The antibody Fv covered a surface of the winged helix-turn-helix domain-containing protein from Snodgrassella that was built mainly from β-strands, with loops at its edge. Acidic and basic side chains alternated there with histidines and small hydrophobic patches. Nothing was measured at the bench: every structure and outcome described here was computed.

Target sequence: MPGTSYATQRSFILQRLREHPHSTLELRALGICSPAPRINELRNQGYVIETTRRHEYDSAGVVHSIAVYTLLTNTHKQND

Starting Fv: VH: QVQLQQSGAELVKPGASVKLSCKASGYNIIYYYMYWVKQRPGQGLEWIGEIYAGNGITNFNEKFKSKATLTVDKSSSTAYMQLSSLTSEDSAVYYCTRYGVPQYWGQGTLVTVSA VL: DIQMTQSPASLSVSVGETVTITCRASENVENVLAWYQQKQGKSPQLLVYAASRLADGVPSRFSGSGSGTQYSLKINSLQSEDFGSYYCQHSWFPPITFGGGTKLEIK

The predicted pose of the binder on its target:
């Protein structure tokens, strides 16, 4: 389980996103209860994180548009 | 660098089937959708469908549900689209594109259906 | 299905002018809206995503705006390399749809 501070959660999210894209549901399963606010904070810090959509059906057959986050390789433009 | 290399032009007869390929390199395909897009000569873009390579889930434009079959071979990093029961209306350029940012497009495959 | 209505279908304008192309969605697409440029004989290229964010390498004379069901692409100070066709597209829910396109011709 990631740590409880928002800073610890942001570092964990960055670690994960450097490996591959993650959906909001995947991040919640990894212990990040509110991924969207943490992603916003990372964007405000200068990271380029893009949101795309994945279309998945639940057990009732209802389609959902699920946020998927991708960290772009040039996201440290402030002196990477 | 990311590249999508599509198979070569096809000249086919009405009623036949054709299988188009889109070989991906420079990224891991299981984390992205591949879209397929049709463009008839002088016409706009039509979305045919999408496949999420990680789980094989597809979604289609209703117009193409009985026309197109989408698959992915993870071991060769290649997406495929099979078009069946070809008619002259299927003559077009077909693109694959990796949905996302950045977005990457294949060079297109011309399919010509001629009696 | 969410339909995208794009206008105008064609424009003839001079270099240096400002162009606005519009796209109306039949339902709210939650800013999951992209704009593409296509030169004759070439694959489309992404210009704008998420309604207003420029793709990497796109000149700042391009801008996207809008929300809900109404979206616009604006090209300030048109250059000769900007002629071609332009398309909007939503990816909010399937089916994914494109607008009908706008052919931009230089006068």
């Amino acid at each position: 389980m990631p740590g409880t501070s928002y800073a610890t959660q942001r570092s964990f999210i960055l670690q994960r996103l450097r490996e591959h894209p993650h959906s909001t549901l995947e991040l919640r399963a990894l212990g990040i209860c509110s991924p969207a606010p943490r992603i916003n904070e990372l964007r405000n810090q200068g990271y380029v994180i893009e949101t795309t959509r994945r279309h998945e059906y639940d057990s009732a057959g209802v389609v959902h548009s699920i946020a998927v986050y991708t960290l772009l390789t040039n996201t440290h433009k402030q002196n990477d | 660098q990311v590249q999508l290399q599509q198979s070569g032009a096809e000249l086919v007869k009405p009623g036949a089937s054709v299988k188009l390929s889109c070989k991906a390199s420079g990224y891991n395909i299981i984390y992205y959708y591949m879209y397929w897009v049709k463009q008839r000569p002088g016409q706009g873009l039509e979305w045919i469908g999408e496949i999420y390579a990680g789980n094989g889930i597809t979604n289609f434009n209703e117009k193409f549900k009985s026309k197109a079959t989408l698959t992915v071979d993870k071991s060769s990093s290649t997406a495929y689209m099979q078009l069946s029961s070809l008619t002259s209306e299927d003559s077009a350029v077909y693109y694959c594109t990796r949905y996302g940012v950045p977005q990457y497009w294949g060079q297109g495959t011309l399919v010509t259906v001629s009696a | 299905d969410i339909q995208m209505t794009q206008s105008p279908a064609s424009l003839s304008v001079s270099v240096g002018e400002t162009v606005t192309i519009t796209c109306r969605a039949s339902e709210n697409v939650e800013n999951v809206l992209a704009w593409y440029q296509q030169k004759q004989g070439k694959s489309p290229q992404l210009l704008v995503y998420a309604a207003s964010r420029l793709a990497d390498g796109v000149p700042s004379r391009f801008s996207g705006s809008g929300s809900g069901t109404q979206y616009s692409l604006k090209i300030n100070s048109l250059q000769s390399e900007d002629f071609g066709s332009y398309y909007c597209q939503h990816s909010w829910f399937p089916p994914i749809t494109f607008g009908g396109g706008t052919k931009l011709e230089i006068k």

HC and LC mark the binder's heavy and light chains, each numbered sequentially. At the start, the HC lay against the target's His20–Pro21 loop and the strand running from Glu50 to Tyr57. The LC shared that strand and extended to target Val63, His64 and Ser65. This design was the first lead.

## Variant 1: CDRs H3, L1 and L3

HC P102S, LC E30R and LC F93Y together were predicted to be very harmful. No reliable binding arrangement emerged. LC Phe93 had packed against target Val63, His64 and Ser65, whereas HC Pro102 only grazed target Leu72 and LC Glu30 had no steady partner. An added hydroxyl may have suited the Phe93 site poorly, but the three effects could not be separated.

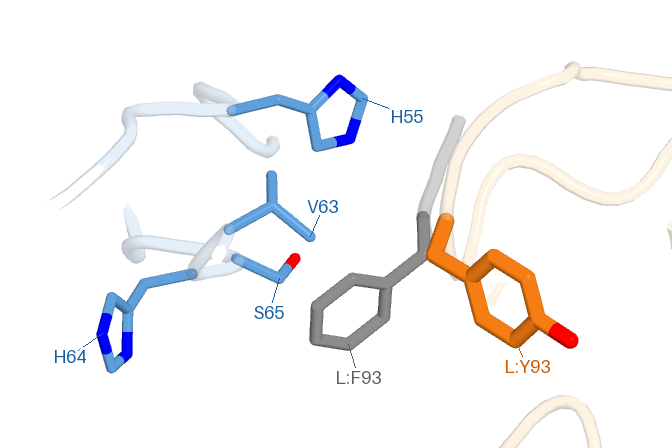
LC F93Y is overlaid on the earlier pose near target Val63, His64 and Ser65, with the old side chain gray, the new one orange and target residues blue. Each close-up shows one of several predicted models, with close polar atoms joined by dashes; the text follows the consensus of the predictions, so the two can differ.

## Variant 2: HC position 33

With HC Y33T in CDR-H1, the modelled interface improved greatly. The tyrosine had packed on target Arg54 and hydrogen-bonded to the backbone of His55, while the threonine merely brushed Arg54. However, the binder shifted, and CDR-H2 gained contacts: HC Glu50 packed on target His55, HC Asn59 hydrogen-bonded to its backbone, and HC Asn55 hydrogen-bonded to target Glu56. The large ring had probably kept CDR-H2 from settling against the strand. This variant became the current lead.

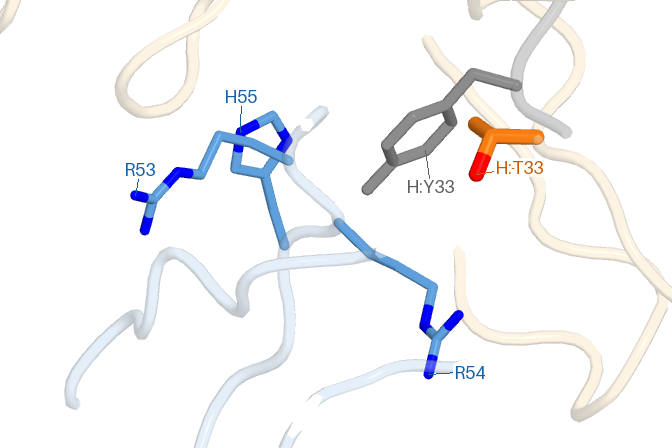
HC Y33T is shown beside target Arg53, Arg54 and His55.

## Variant 3: The three HC loops

Combining HC Y32G, N55K and Y99N was predicted to weaken binding severely. The model could not place the Fv with confidence. In the current lead, HC Tyr32 lay on target Pro21, HC Tyr99 lay on target Thr52, and HC Asn55 bonded to target Glu56. Aromatic rings pack well against proline, and glycine offers no substitute, but any of the replacements could have contributed.

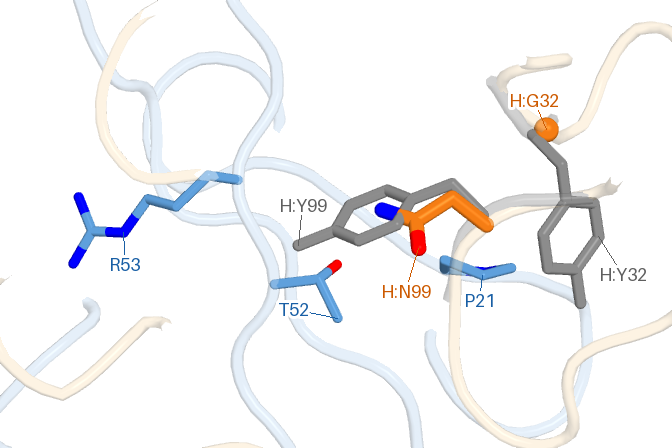
HC Y99N and Y32G are superimposed on the earlier pose, with target Pro21, Thr52 and Arg53.

## Variant 4: CDRs H1, H2 and L3

HC Y31F, HC I57L and LC I96L were predicted to be harmless as a set, with no clear gain. Each new side chain kept its predecessor's packing: HC Phe31 on target His20, HC Leu57 on target Glu56 and LC Leu96 on target His55. These sites apparently accepted similar shapes, and the hydroxyl of HC Tyr31 seemed dispensable. The current lead was retained.

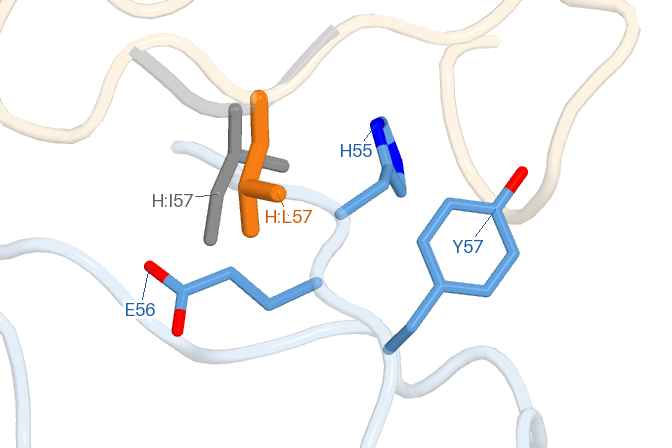
HC I57L appears with target His55, Glu56 and Tyr57.

## Variant 5: LC position 91

The modelled interface deteriorated with LC S91L in CDR-L3. The serine's backbone had hydrogen-bonded to target His55, whereas the leucine lost that bond and only skimmed target Arg53 and His55. Leucine has the same backbone groups, so its bulky side chain presumably moved the loop out of bonding position.

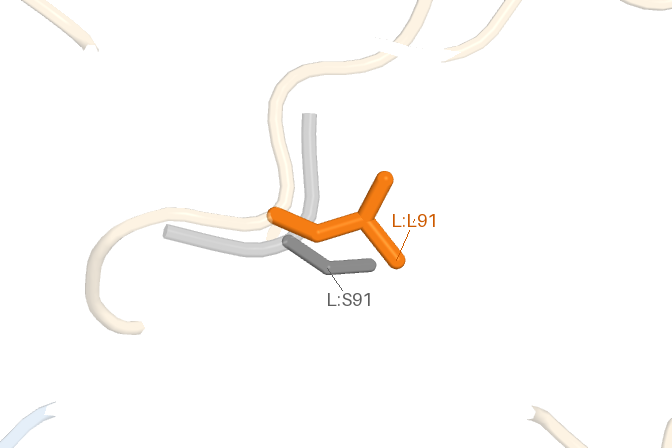
LC S91L is shown with no target residue near enough to draw.

## Variant 6: CDRs L1 and L3

LC V32E, S91N and F93R were jointly predicted to weaken binding. LC Glu32 kept the valine's packing on target Arg53 and added a salt bridge, and LC Asn91 preserved the backbone bond to target His55. LC Arg93, however, gave up the phenylalanine's packing on target Val63, His64 and Ser65. HC Glu50 also lost its hold on target His55, and LC Trp92 came off target Arg53. The new charge pair apparently could not repay those losses.

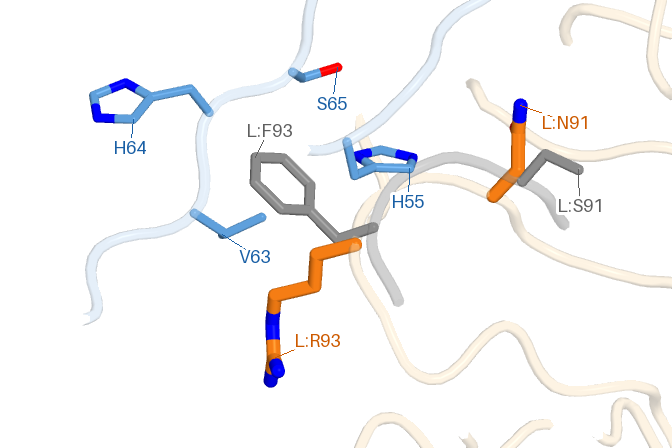
LC F93R and S91N are drawn with target His55, Val63, His64 and Ser65.

## Variant 7: LC framework and CDR-L3

The replacements LC Y49I, W92D and P94A were predicted to be harmful. At framework position 49, isoleucine lost the tyrosine's hydrogen bond and packing with target Glu50. LC Asp92 formed a salt bridge with target Arg53, but lacked the tryptophan's packing and its backbone bond to target His55. LC Ala94 still touched His55 but no longer reached target Val63. Although CDR-H2 picked up some contacts, the LC seemed to have surrendered too much close fit.

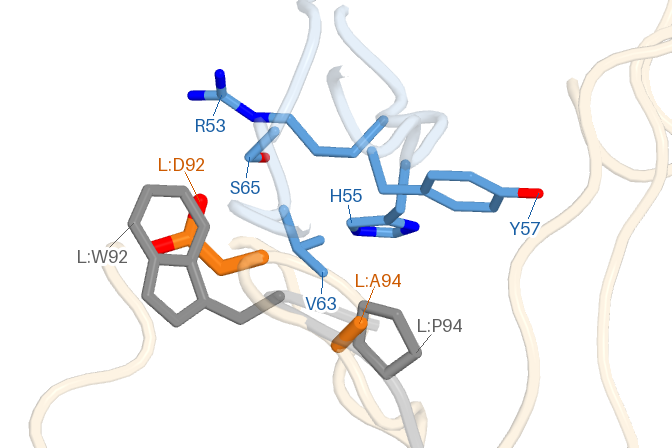
LC W92D and P94A are shown among target Arg53, His55, Tyr57, Val63 and Ser65.

## Variant 8: CDR-H3, LC framework and CDR-L3

HC Y99T, LC Y49R and LC W92L together were predicted to strengthen binding. LC Arg49 still packed on target Glu50 and replaced the tyrosine's hydrogen bond with a salt bridge, a natural match for a carboxylate. LC Leu92 lost the tryptophan's packing but kept the backbone bonds to target His55 and Ser65. HC Thr99 let go of target Thr52 and LC Ile96 loosened from target His55, while HC Val101 gained packing on target Thr70. All three replacements passed into the current lead, their separate contributions unresolved by this comparison.

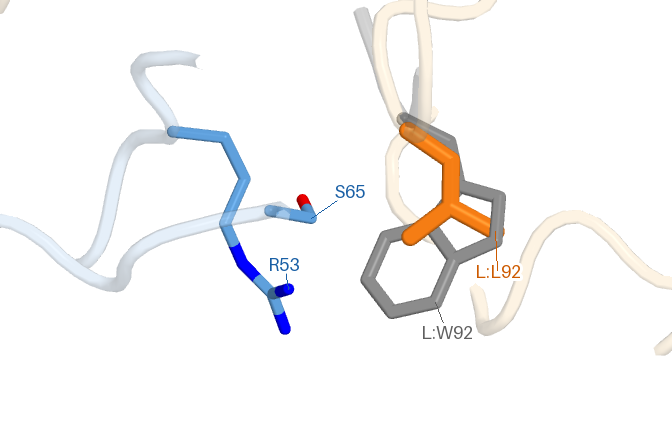
LC W92L is pictured next to target Arg53 and Ser65.

## Variant 9: LC position 49

Restoring the framework tyrosine with LC R49Y was predicted to be harmful. The ring packed on target Glu50, but the salt bridge was gone, as was the contact of HC Val101 with target Thr70. This single replacement isolated the value of the arginine, which probably came from charge pairing and perhaps from helping to seat CDR-H3.

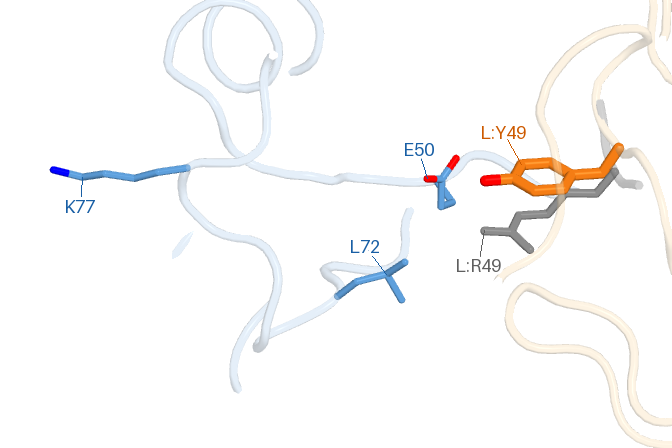
LC R49Y is shown with target Glu50, Leu72 and Lys77.

## Variant 10: CDRs H1, H2 and L3

Under HC Y32T, HC Y52F and LC I96F, the modelled interface deteriorated sharply. No dependable pose remained. HC Tyr32 had covered target Pro21, HC Tyr52 had packed on target Arg54, and LC Ile96 had sat just within reach of target His55. As in variant 3, the ring over Pro21 was removed, which made it a suspect, although crowding by LC Phe96 was also plausible.

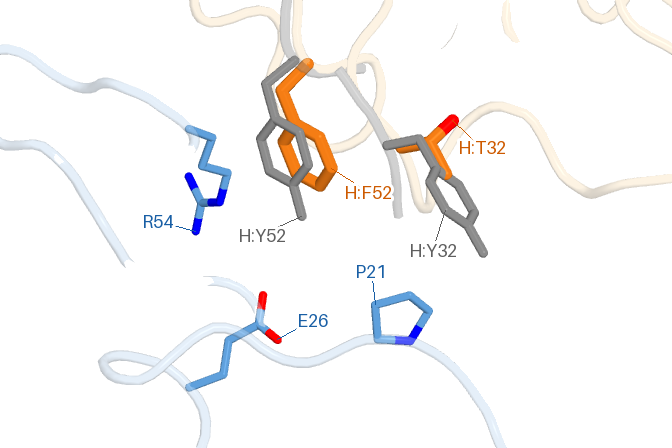
HC Y52F and Y32T are laid over the earlier pose, with target Pro21, Glu26 and Arg54.

## Variant 11: CDR-H2, LC framework and CDR-L3

A variant carrying HC Y52F, LC R49N and LC L92N was predicted to bind more weakly. HC Phe52 packed on target Arg54 as the tyrosine had. LC Asn92 kept both backbone bonds and added a side-chain bond to target Ser65. The likeliest cost was LC Asn49, which was short and uncharged and made only glancing contact with target Glu50.

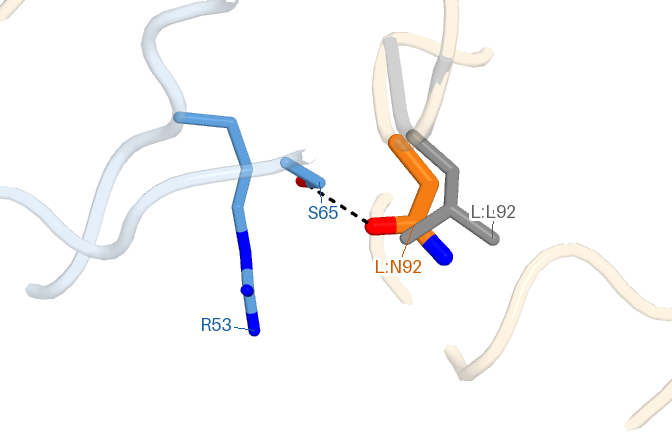
LC L92N is drawn beside target Arg53 and Ser65.

## Variant 12: CDRs H2 and H3

HC Y52D, N55S and V101A were predicted to do considerable harm. HC Asp52 exchanged ring packing on target Arg54 for a salt bridge, but also brought negative charge close to target Glu56. HC Ser55 lost the asparagine's bond to Glu56, and HC Ala101 retained target Glu50 and Leu72 but fell short of Thr70. Repulsion and shorter side chains probably outweighed the new ion pair.

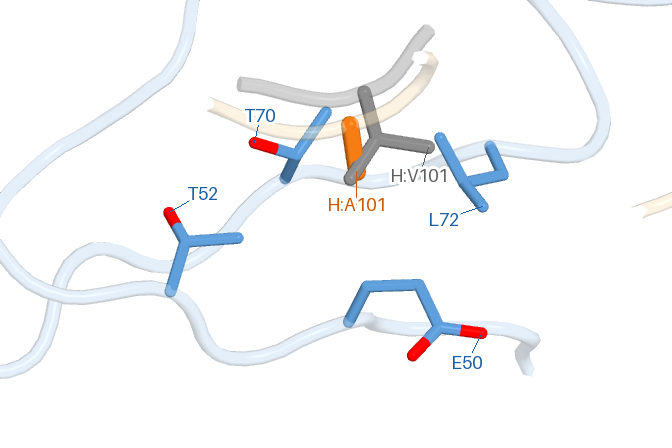
HC V101A appears with target Glu50, Thr52, Thr70 and Leu72.

## Variant 13: HC position 50

On its own, HC E50G in CDR-H2 was predicted to weaken binding greatly. The glutamate had both packed on target His55 and hydrogen-bonded to it, as a carboxylate readily does with an imidazole. Glycine did neither. LC Phe93 also slipped off target Val63 and His64, and HC Val101 off target Thr70, despite a new bond from HC Tyr52 to target Glu26. The glutamate thus seemed to position both chains.

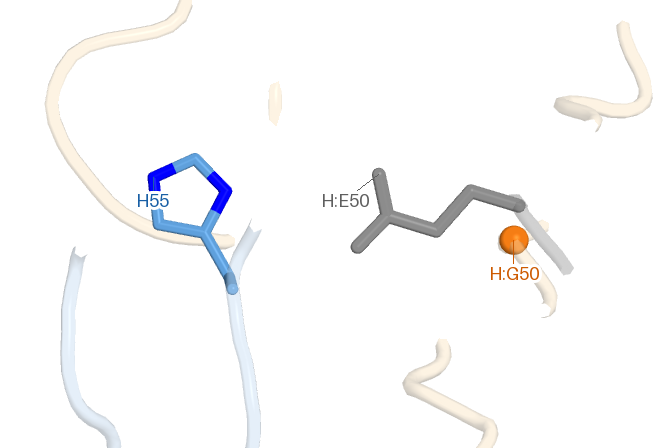
HC E50G is shown facing target His55.

## Variant 14: LC position 54

LC L54W in CDR-L2 left the modelled interface essentially unchanged. Neither leucine nor tryptophan made steady contact with the target, so the extra bulk presumably had nothing to pack against. The replacement was not carried forward.

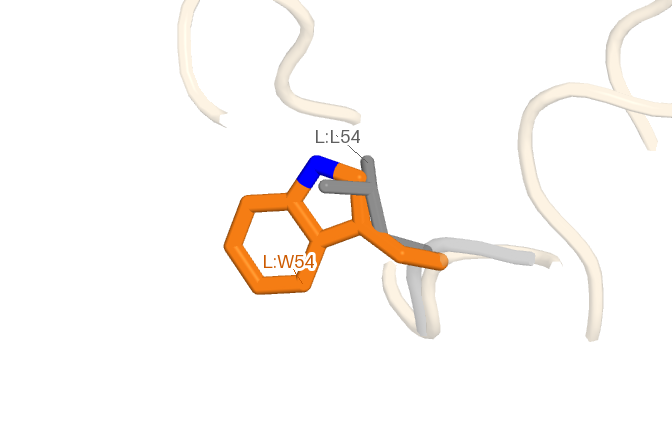
LC L54W is pictured with no target residue within drawing range.

## Variant 15: CDRs H1 and H3, LC framework

When HC Y35F, HC G100M and LC R49Y were combined, the modelled interface deteriorated markedly. HC Met100 packed on target Thr52 and Val68, where the glycine had only grazed Thr52, and HC Phe35 lost the tyrosine's faint contact with target His55. LC Tyr49 again forfeited the salt bridge to target Glu50. The decline exceeded that for R49Y alone, suggesting an added cost from the HC replacements that the contacts did not readily explain.

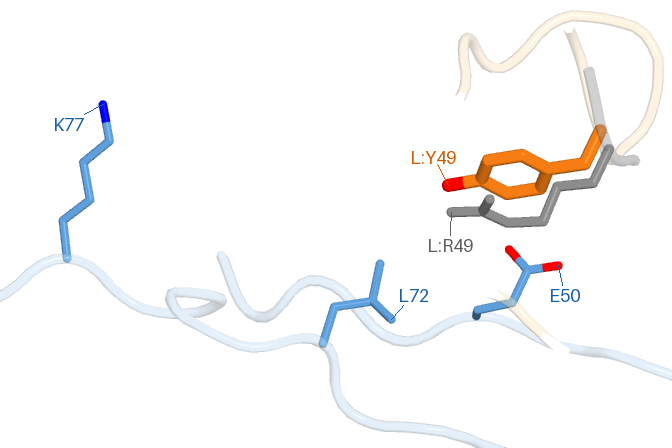
LC R49Y is drawn near target Glu50, Leu72 and Lys77.

## Variant 16: CDRs H1, H2 and L3

For HC Y31T, HC E50T and LC P94S, the prediction was a large loss of binding. The Fv had no convincing placement. HC Tyr31 had packed on target His20, HC Glu50 had held target His55, and LC Pro94 had packed on His55 and Val63. Altering two partners of His55 at once was a likely cause, consistent with variant 13.

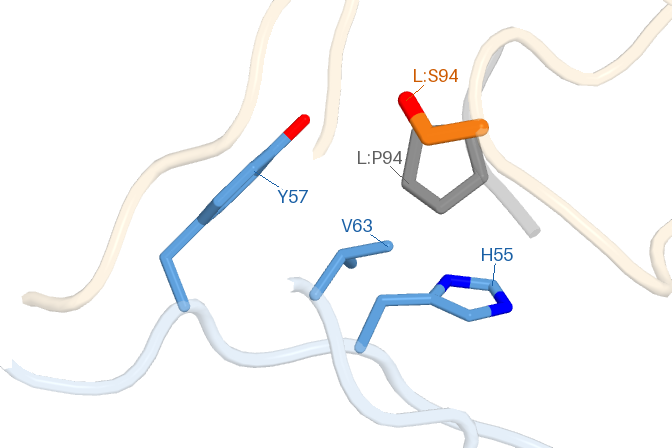
LC P94S is overlaid on the earlier pose beside target His55, Tyr57 and Val63.

## Variant 17: CDR-H1, LC framework and CDR-L2

HC Y31W with LC R49Y and D56Q was predicted to be harmful. HC Trp31 maintained the packing on target His20, and LC Gln56 brushed target Asn74, where the aspartate had no steady contact. LC Tyr49 hydrogen-bonded to target Glu50 this time, but the packing on target Thr70 was again lost, and LC Phe93 left target Val63. Losing the arginine's salt bridge could account for the decline.

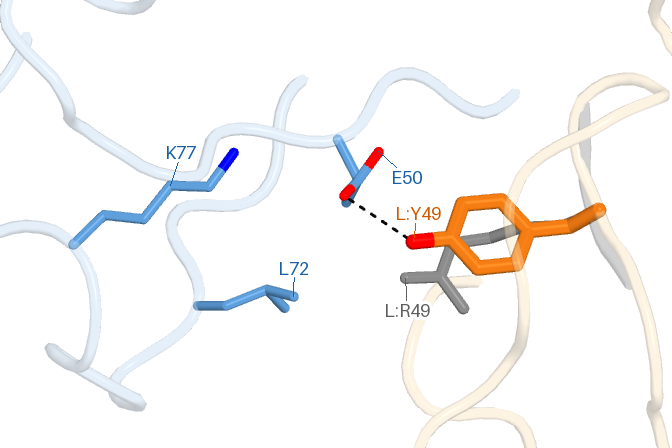
LC R49Y is displayed alongside target Glu50, Leu72 and Lys77.

## Variant 18: CDRs H2, H3 and L2

With HC E50P, HC G100R and LC L54E, predicted binding weakened drastically. The model found no trustworthy pose. Proline could not supply the glutamate's hydrogen bond to target His55, and arginine added bulk and charge where HC Gly100 had sat near target Thr52. LC Leu54 had no steady contact, so the HC replacements were the likelier causes.

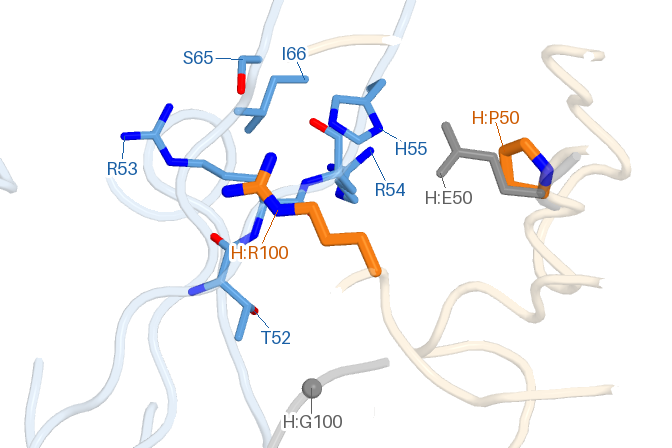
HC G100R and E50P are superimposed on the earlier pose, with target Thr52, Arg53, Arg54, His55, Ser65 and Ile66.

## The final design

Variant 8 was the best overall, carrying HC Y33T, HC Y99T, LC Y49R and LC W92L. Its interface was modelled with confidence and was predicted to be far better than the starting one.

Final Fv: VH: QVQLQQSGAELVKPGASVKLSCKASGYNIIYYTMYWVKQRPGQGLEWIGEIYAGNGITNFNEKFKSKATLTVDKSSSTAYMQLSSLTSEDSAVYYCTRTGVPQYWGQGTLVTVSA VL: DIQMTQSPASLSVSVGETVTITCRASENVENVLAWYQQKQGKSPQLLVRAASRLADGVPSRFSGSGSGTQYSLKINSLQSEDFGSYYCQHSLFPPITFGGGTKLEIK

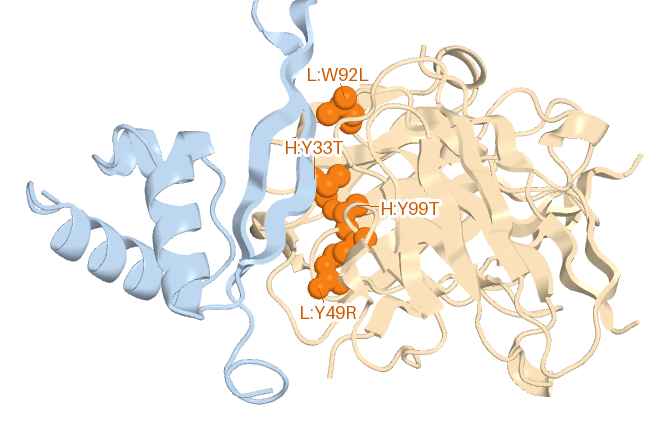
The final complex is shown with the target pale blue, the binder pale orange and the side chains that differ from the start as orange spheres.

## What the target wants

The predictions favored a binder organized around target His55. That meant glutamate at HC 50, asparagine at HC 59 to bond with the target backbone, and a CDR-L3 whose own backbone could reach His55 and Ser65. They preferred small threonine to tyrosine at HC 33, and serine to leucine at LC 91. Target Glu50 was best served by positive charge: arginine at LC 49 outperformed tyrosine, and LC Arg53 also formed a salt bridge there in the final model.

Less directly, the predictions supported aromatic rings at HC 31, 32 and 52, over target His20, Pro21 and Arg54. They likewise supported LC Phe93 and Pro94 around target Val63, HC Asn55 at target Glu56, and HC Val101 against target Thr70 and Leu72. That evidence came from combined replacements, as did the caution against bulk at HC 100.

The clearest things to avoid were removing HC Glu50 or LC Arg49. Variants that placed acids against target Arg53 or Arg54 also fared worse despite forming salt bridges, each having lost packing along the way. The predictions favored added charge only where the fit around His55 and the neighboring strands survived.